# A helical minibinder against an archaeal MIP18 family-like protein

The starting design is an 82-residue minibinder that lays three helices against an archaeal MIP18 family-like domain-containing protein.

Target sequence: MSMRQKRLQRRVLNVIRGWNDAHGTPLQNLIEGMEISDDATLTLHVCPSRPHCPCCLYDLQNLRENLLNTKGVERVQLEIVGIPDASRWTRTLNEE

Starting design: PEEELREFARYLRRKLAEGGAVEFIRSFLRLLIRMYRSADDPRTARLYERYFRVAQEVFAGYREETRDLIEEMERAIRERHQ

Backbone model:
Amino acid sequence: MSMRQKRLQRRVLNVIRGWNDAHGTPLQNLIEGMEISDDATLTLHVCPSRPHCPCCLYDLQNLRENLLNTKGVERVQLEIVGIPDASRWTRTLNEE
Amino acid sequence: PEEELREFARYLRRKLAEGGAVEFIRSFLRLLIRMYRSADDPRTARLYERYFRVAQEVFAGYREETRDLIEEMERAIRERHQ
């Protein structure tokens, strides 16, 4: 990972810091992975605290929007993991 | 599911109290409609119908601001049940 990517990663983690999901879980505790590509695509792997509550999905939609507004981030992909509906949630959150 | 629906209602009421209620309601309903239309199996669809009915009750004070989205969701429900 380049120094530019490392600086971007720090900015992203600062945005996430202090966020809780709808059920009081710090959002950083729900993140299972983070990748930043050469083209400044941020990919977060997130396991929602509840597997089918729309409030968790709404909070993640807002997180994605805030991360897109973060300096140096060109694209955001939220990859949902650890729940049965993971692929549908992922598709919905990242829709074009 | 009954406890999760109560947690959901409390969440919605909390969001309404934070200000910008109309923007929140409309953004949330658009997301719920997308999740409903994309649901692959009937159990998931029925679960989202239950979440929608709870949301309708919580948002009852905003009928004029939400009428178009409520009607859109009702249409989606009718289409699935045809």
């Amino acid at each position: 990972m380049s120094m530019r990517q490392k600086r971007l990663q720090r900015r992203v983690l600062n945005v996430i810091r202090g966020w809780n999901d709808a059920h009081g879980t710090p959002l950083q505790n729900l993140i299972e992975g983070m990748e930043i590509s050469d083209d400044a695509t941020l990919t977060l792997h997130v396991c929602p605290s509840r597997p089918h509550c729309p409030c968790c999905l709404y909070d993640l939609q807002n997180l994605r929007e805030n991360l897109l507004n973060t300096k140096g981030v060109e694209r955001v992909q939220l990859e949902i993991v650890g729940i049965p509906d993971a692929s549908r949630w992922t598709r919905t959150l990242n829709e074009e | 599911p009954e406890e999760e629906l109560r947690e959901f209602a409390r969440y919605l009421r909390r969001k309404l109290a934070e200000g910008g209620a109309v923007e929140f309601i409309r953004s949330f309903l658009r997301l719920l409609i997308r999740m409903y239309r994309s649901a692959d199996d009937p159990r998931t669809a029925r679960l989202y119908e239950r979440y929608f009915r709870v949301a309708q009750e919580v948002f009852a004070g905003y009928r004029e601001e939400t009428r178009d989205l409520i009607e859109e969701m009702e249409r989606a429900i009718r289409e699935r049940h045809q």

Binder helix 2 runs across the target's Pro54, Leu57 and Tyr58 and continues toward its Arg88 and Trp89. Helix 1 meets target His23, Arg50 and Asp59, while helix 3 rests by target His52, Cys53 and Pro54. All structures and outcomes here are computed predictions, not laboratory measurements.

## Helix 2 and the hydrophobic patch

The first candidate changes glutamate 4 to arginine and leucine 31 to asparagine, and it scores far below the start. Binder Leu31 lies against target Leu57, Tyr58 and Gln61; asparagine keeps Leu57 and hydrogen-bonds to Gln61 but loses Tyr58. Binder Arg4 gives up the glutamate's faint contact with target Arg50 and His52. An amide in a greasy patch is a likely cost, though the edits are not separated.

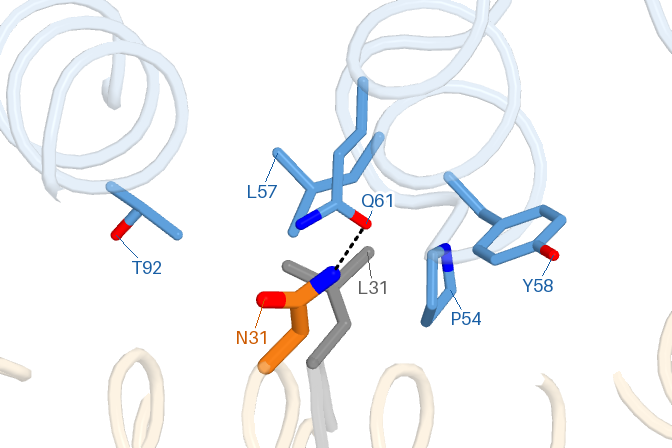
Leucine 31 to asparagine, with the old side chain gray, the new one orange, and target residues including Leu57, Tyr58 and Gln61 blue. Here and below, any dashes link polar atoms that lie close in one sampled model; some don't hold up in repeat predictions, and the text doesn't count them.

Changing leucine 32 to glycine leaves predicted affinity about the same. The leucine's contact with target Pro54 disappears, perhaps cheaply because several binder rings also cover that proline.

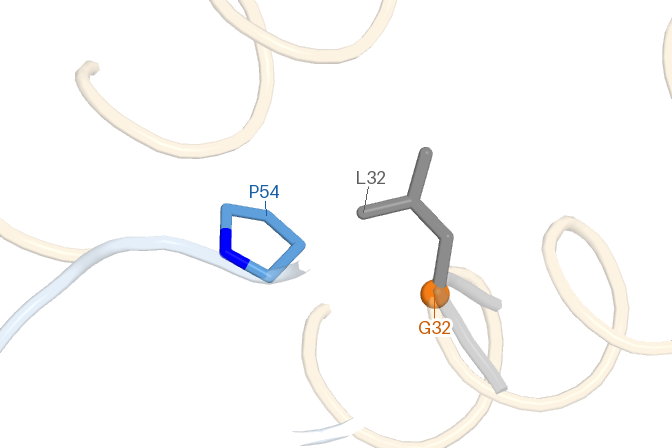
Leucine 32 to glycine, beside target Pro54.

With phenylalanine 24 to leucine, predicted affinity falls. Either side chain reaches target Tyr58, although binder Ser27 now loses its contact there. A broad aromatic ring probably fits that tyrosine better than a branched chain.

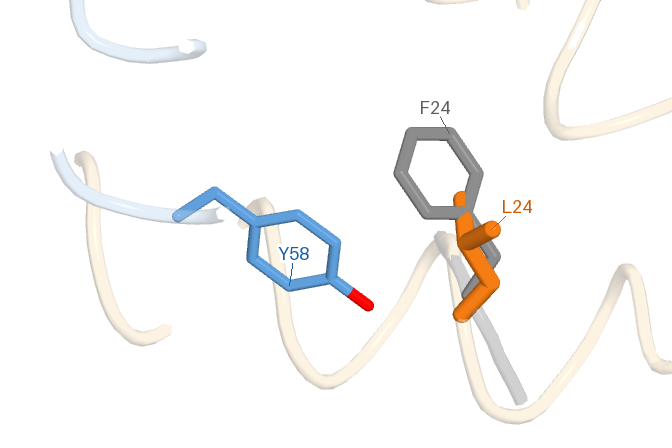
Phenylalanine 24 to leucine, beside target Tyr58.

Methionine 35 to leucine scores level with the start. Leucine keeps target Leu57, loses Trp89 and Thr92, and trades a backbone hydrogen bond to Arg88 for packing. New hydrogen bonds from binder Ser27 and Tyr48 may compensate.

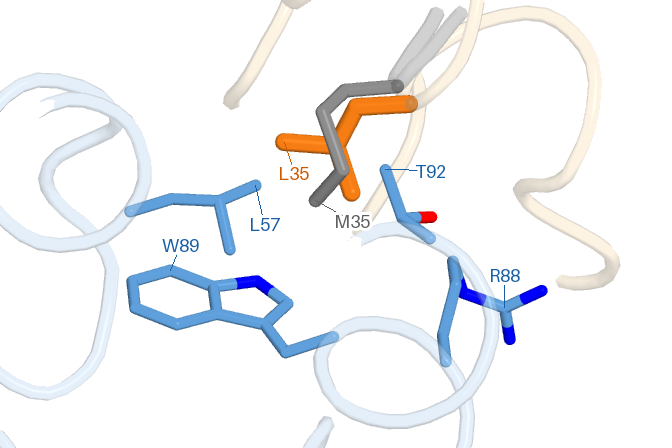
Methionine 35 to leucine, among target Leu57, Arg88, Trp89 and Thr92.

Next comes phenylalanine 28 to tyrosine, and predicted affinity decreases sharply. The ring still sits on target Pro54 and Tyr58 and even adds Cys55, so the contacts do not explain the loss. Burying a hydroxyl without a partner is one possibility.

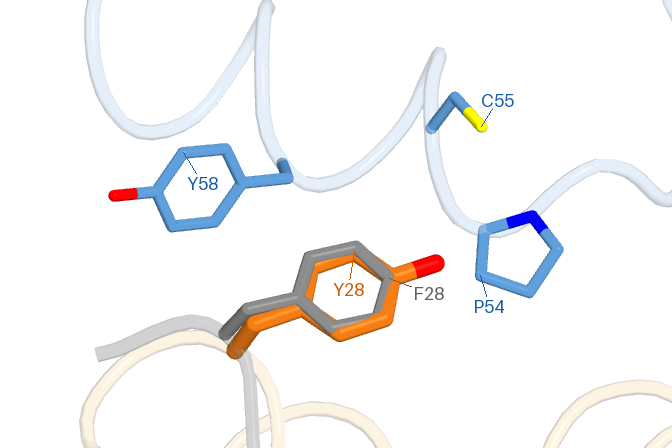
Phenylalanine 28 to tyrosine, with target Pro54, Cys55 and Tyr58.

## The turn into helix 3

The candidate with threonine 44 to valine scores above the start and becomes the best design so far. Threonine only grazes target Asp85 and Arg88; valine does likewise and also brushes His52. The two are nearly the same shape, so the benefit may come from replacing a hydroxyl with a methyl group in a partly sheltered spot.

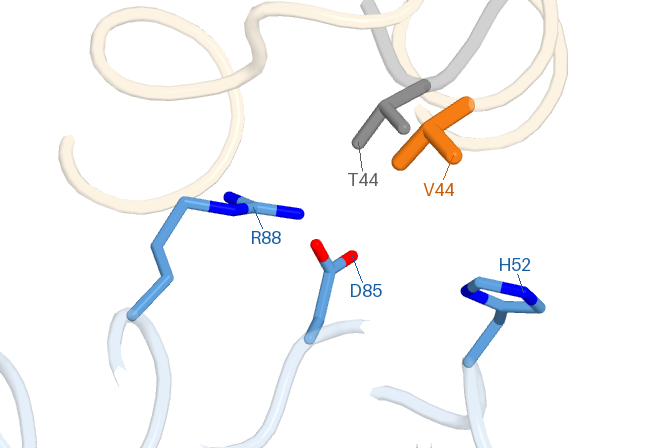
Threonine 44 to valine, near target His52, Asp85 and Arg88.

On that background, alanine 39 to leucine makes predicted affinity rise, and it too is carried forward. Alanine skims target Arg88, and leucine adds only a light touch on Asp85. The effect looks indirect: around target Arg88, the hydrogen bonds rearrange, binder Met35 gains packing and binder Asp40 forms a salt bridge.

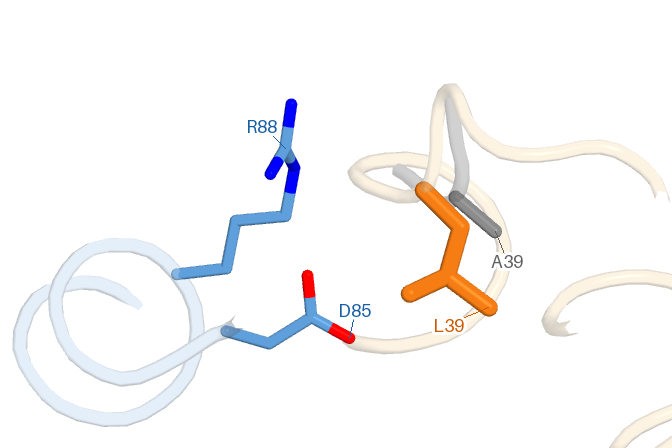
Alanine 39 to leucine, near target Asp85 and Arg88.

## Around target Pro54 and Tyr58

Phenylalanine 28 to asparagine scores far below the best design so far. The small amide still reaches target Tyr58 but not Pro54, and binder Tyr48 also comes off that proline. Taken with the tyrosine variant, this suggests a site that prefers a side chain both large and nonpolar.

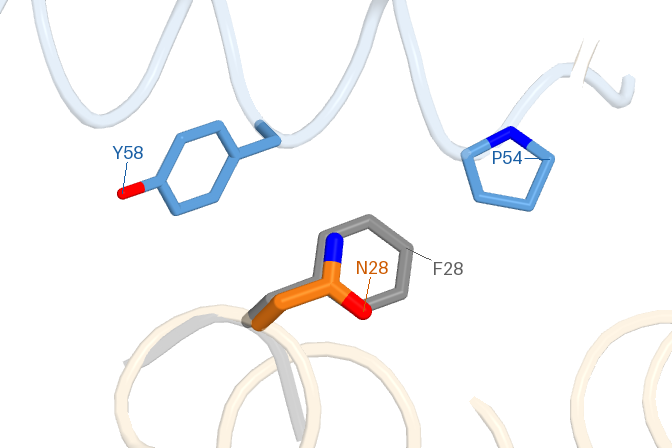
Phenylalanine 28 to asparagine, with target Pro54 and Tyr58.

Pairing phenylalanine 8 to arginine with arginine 34 to glutamine is inferior by the score. Binder position 8 shifts from target Pro54 to Cys53 and Cys55, and position 34 exchanges a salt bridge with target Glu95 for a hydrogen bond. Binder Glu7 also loses its bridge to target Arg50. Poorer charge pairing may be the cost, and either edit could be responsible.

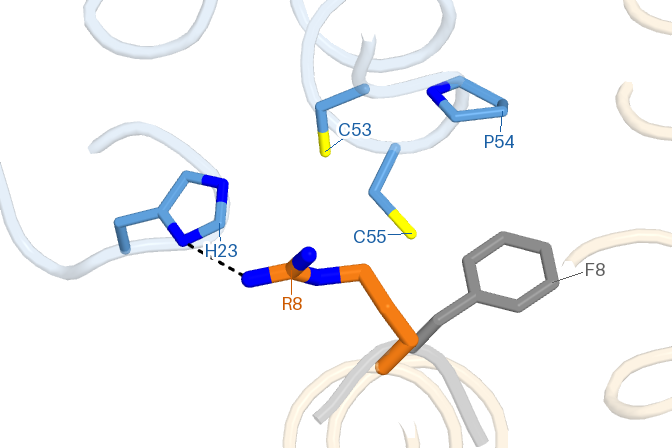
Phenylalanine 8 to arginine, with target His23, Cys53, Pro54 and Cys55.

Tyrosine 51 to phenylalanine makes no appreciable difference to predicted affinity, and the tyrosine stays. Both rings rest on target Pro54, so the hydroxyl appears dispensable.

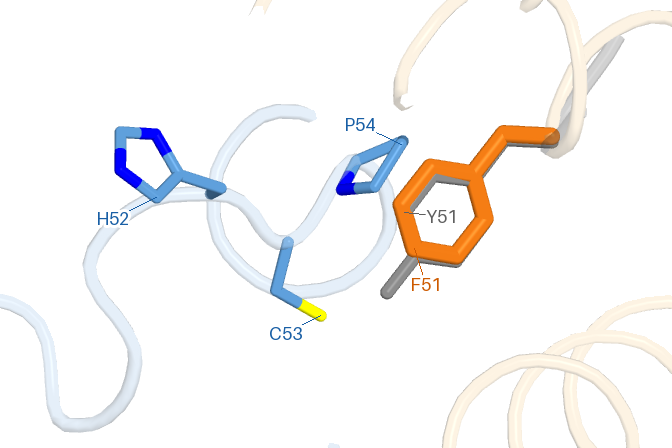
Tyrosine 51 to phenylalanine, beside target His52, Cys53 and Pro54.

When serine 27 to aspartate accompanies leucine 47 to alanine, predicted affinity decreases. The serine's hydrogen bond to target Gln61 gives way to glancing contacts with Tyr58 and Gln61, and alanine no longer reaches target His52. Either loss could matter.

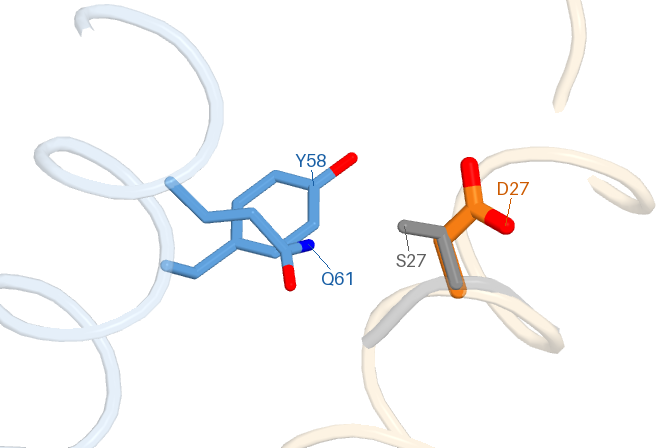
Serine 27 to aspartate, near target Tyr58 and Gln61.

The candidate combining phenylalanine 8 to tyrosine and methionine 35 to isoleucine is far inferior by the score. Binder Tyr8 keeps target Pro54 and adds Cys55. Where methionine spans target Leu57, Arg88, Trp89 and Thr92, however, the shorter, branched isoleucine holds only Trp89. That shrinkage is a plausible cause, though the tyrosine may share the blame.

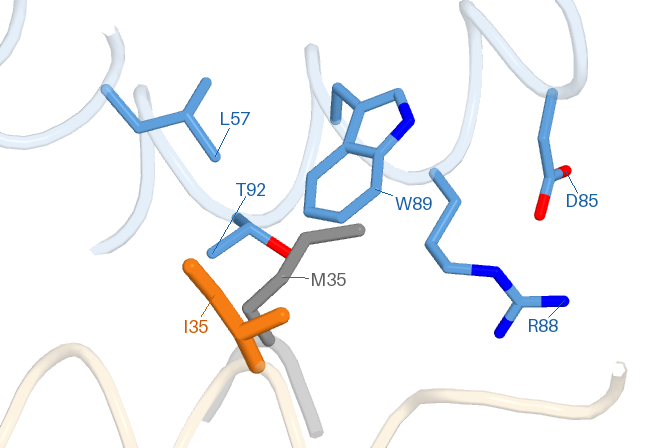
Methionine 35 to isoleucine, with target Leu57, Arg88, Trp89 and Thr92.

Phenylalanine 28 to tyrosine returns, now alongside binder Leu39 and Val44, and predicted affinity falls. The ring keeps target Pro54 and Tyr58, while binder Phe8 slips off the proline. Once more, the hydroxyl seems hard to accommodate.

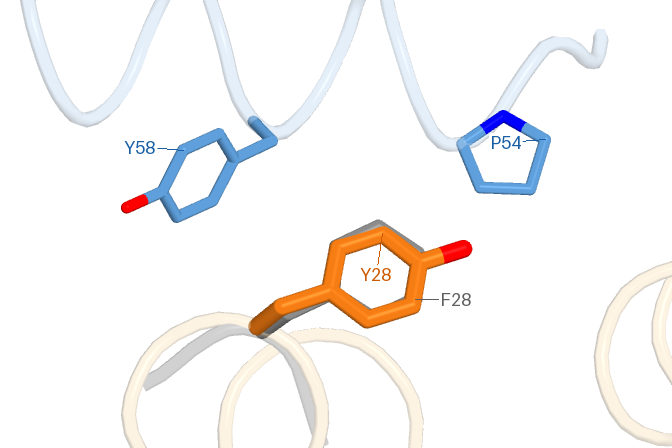
Phenylalanine 28 to tyrosine, beside target Pro54 and Tyr58.

With phenylalanine 24 to serine and tyrosine 51 to isoleucine, predicted affinity falls steeply. Serine loses the ring's contact with target Tyr58. Isoleucine retains target Pro54, but binder Leu47 leaves target His52. The result fits a need for a ring at position 24 without isolating it.

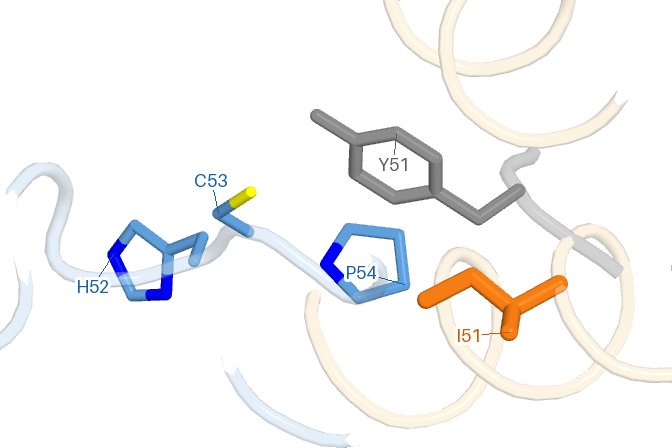
Tyrosine 51 to isoleucine, near target His52, Cys53 and Pro54.

Together, leucine 31 to phenylalanine and aspartate 40 to glutamate score far below the best design so far. The ring keeps the leucine's partners and adds target Pro54 and Leu93, while glutamate drops the salt bridge to target Arg88. More contact need not mean a better fit, and the bulkier ring may crowd the interface.

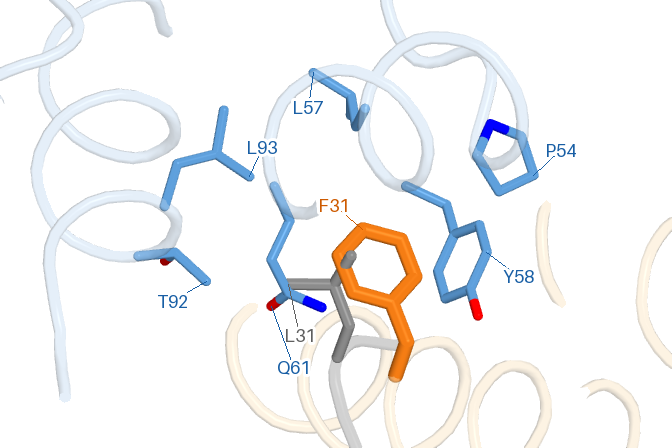
Leucine 31 to phenylalanine, among target Pro54, Leu57, Tyr58, Gln61 and Leu93.

With phenylalanine 8 to alanine and serine 27 to arginine, predicted affinity increases, and both edits are kept. Alanine leaves target Pro54 and only brushes Cys55. Where serine bonds to target Gln61 alone, arginine lies along Tyr58, hydrogen-bonds to Tyr58, Gln61 and Asn62, and forms a salt bridge with Glu65. Binder Glu4 also gains a bridge to target Arg50. Arginine's reach and charge offer an explanation, but the smaller alanine may also let helix 1 settle.

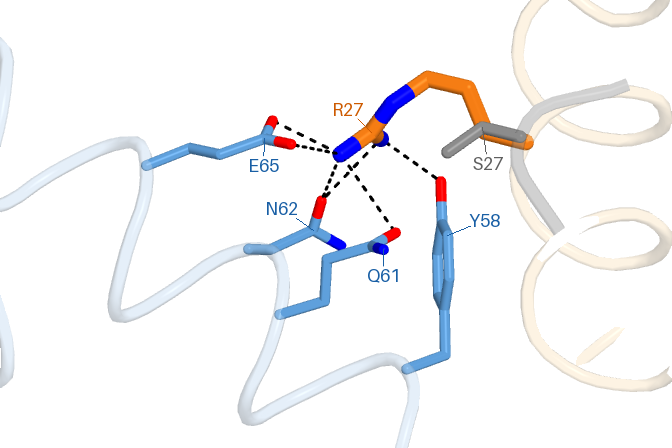
Serine 27 to arginine, with target Tyr58, Gln61, Asn62 and Glu65.

## Beside target Arg88

Methionine 35 to leucine, made on this new background, scores far below the best design so far. Leucine holds target Leu57 and Thr92 but loses Arg88 and Trp89, and binder Arg34 loses its salt bridge to target Glu95. The same edit is neutral in the starting design, so the value of methionine's flexible reach seems to depend on its surroundings.

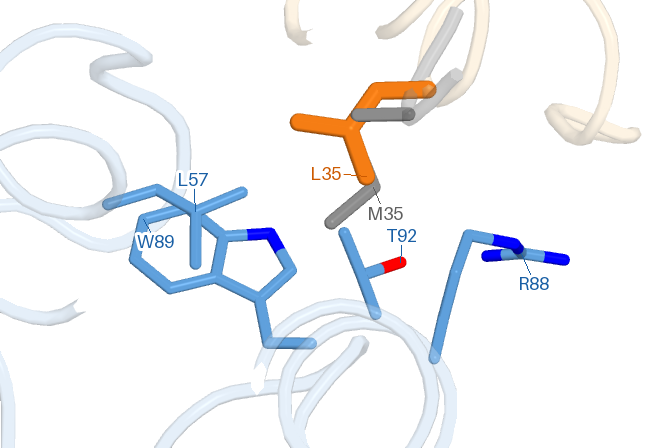
Methionine 35 to leucine, beside target Leu57, Arg88, Trp89 and Thr92.

Aspartate 40 to glutamate on its own leaves predicted affinity essentially unchanged and is not kept. The longer acid preserves the salt bridge to target Arg88 and adds packing there, while binder Arg34 loses a hydrogen bond to the backbone of target Thr92. This points toward Phe31 as the binder's problem in the earlier pair, although the backgrounds differ.

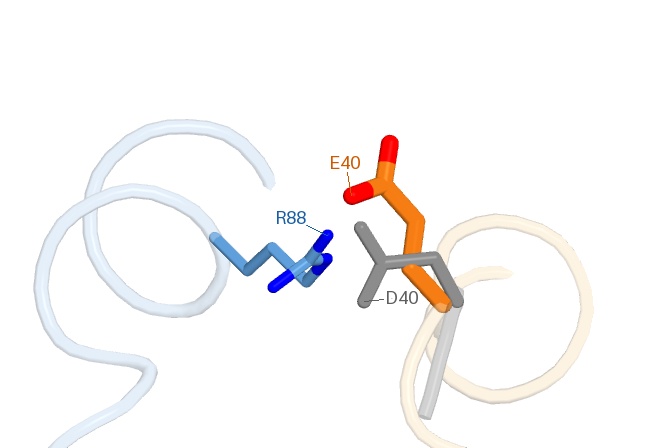
Aspartate 40 to glutamate, beside target Arg88.

## The whole interface

The best design overall carries phenylalanine 8 to alanine, serine 27 to arginine, alanine 39 to leucine and threonine 44 to valine. It scores far above the start, and its interface is predicted with confidence.

Final design: PEEELREAARYLRRKLAEGGAVEFIRRFLRLLIRMYRSLDDPRVARLYERYFRVAQEVFAGYREETRDLIEEMERAIRERHQ

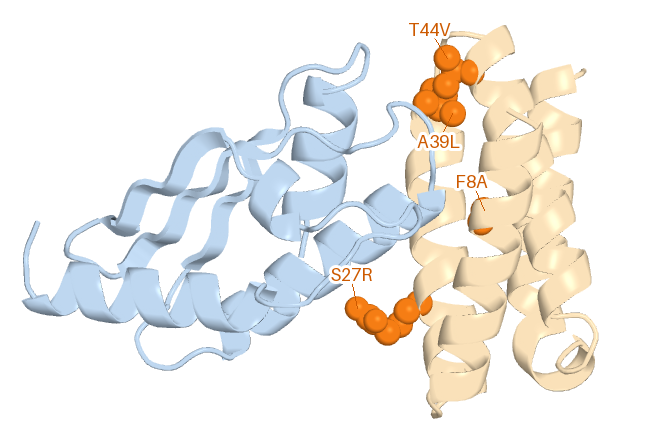
The final complex, with the target pale blue, the binder pale orange and side chains that differ from the start as orange spheres.

The predictions favor a closely fitted nonpolar center over target Pro54, Leu57 and Tyr58, supplied by binder Phe24, Phe28 and Leu31, with a flexible Met35 extending to target Trp89. At the rim they favor complementary charges: binder Arg27 (tested only together with Ala8) facing target Glu65, Arg34 facing target Glu95, and acids facing target Arg50 and Arg88. Nonpolar side chains at binder positions 39 and 44 help despite modest direct contact, while Leu32 and the hydroxyl of Tyr51 appear to matter little.

The edits to avoid are polar groups at binder position 28, smaller side chains at 24 and, in the final setting, a branched replacement for Met35. On the less certain evidence of paired edits, the predictions also disfavor a polar or bulkier residue at 31, and an acid at 27 combined with a shortened side chain at 47.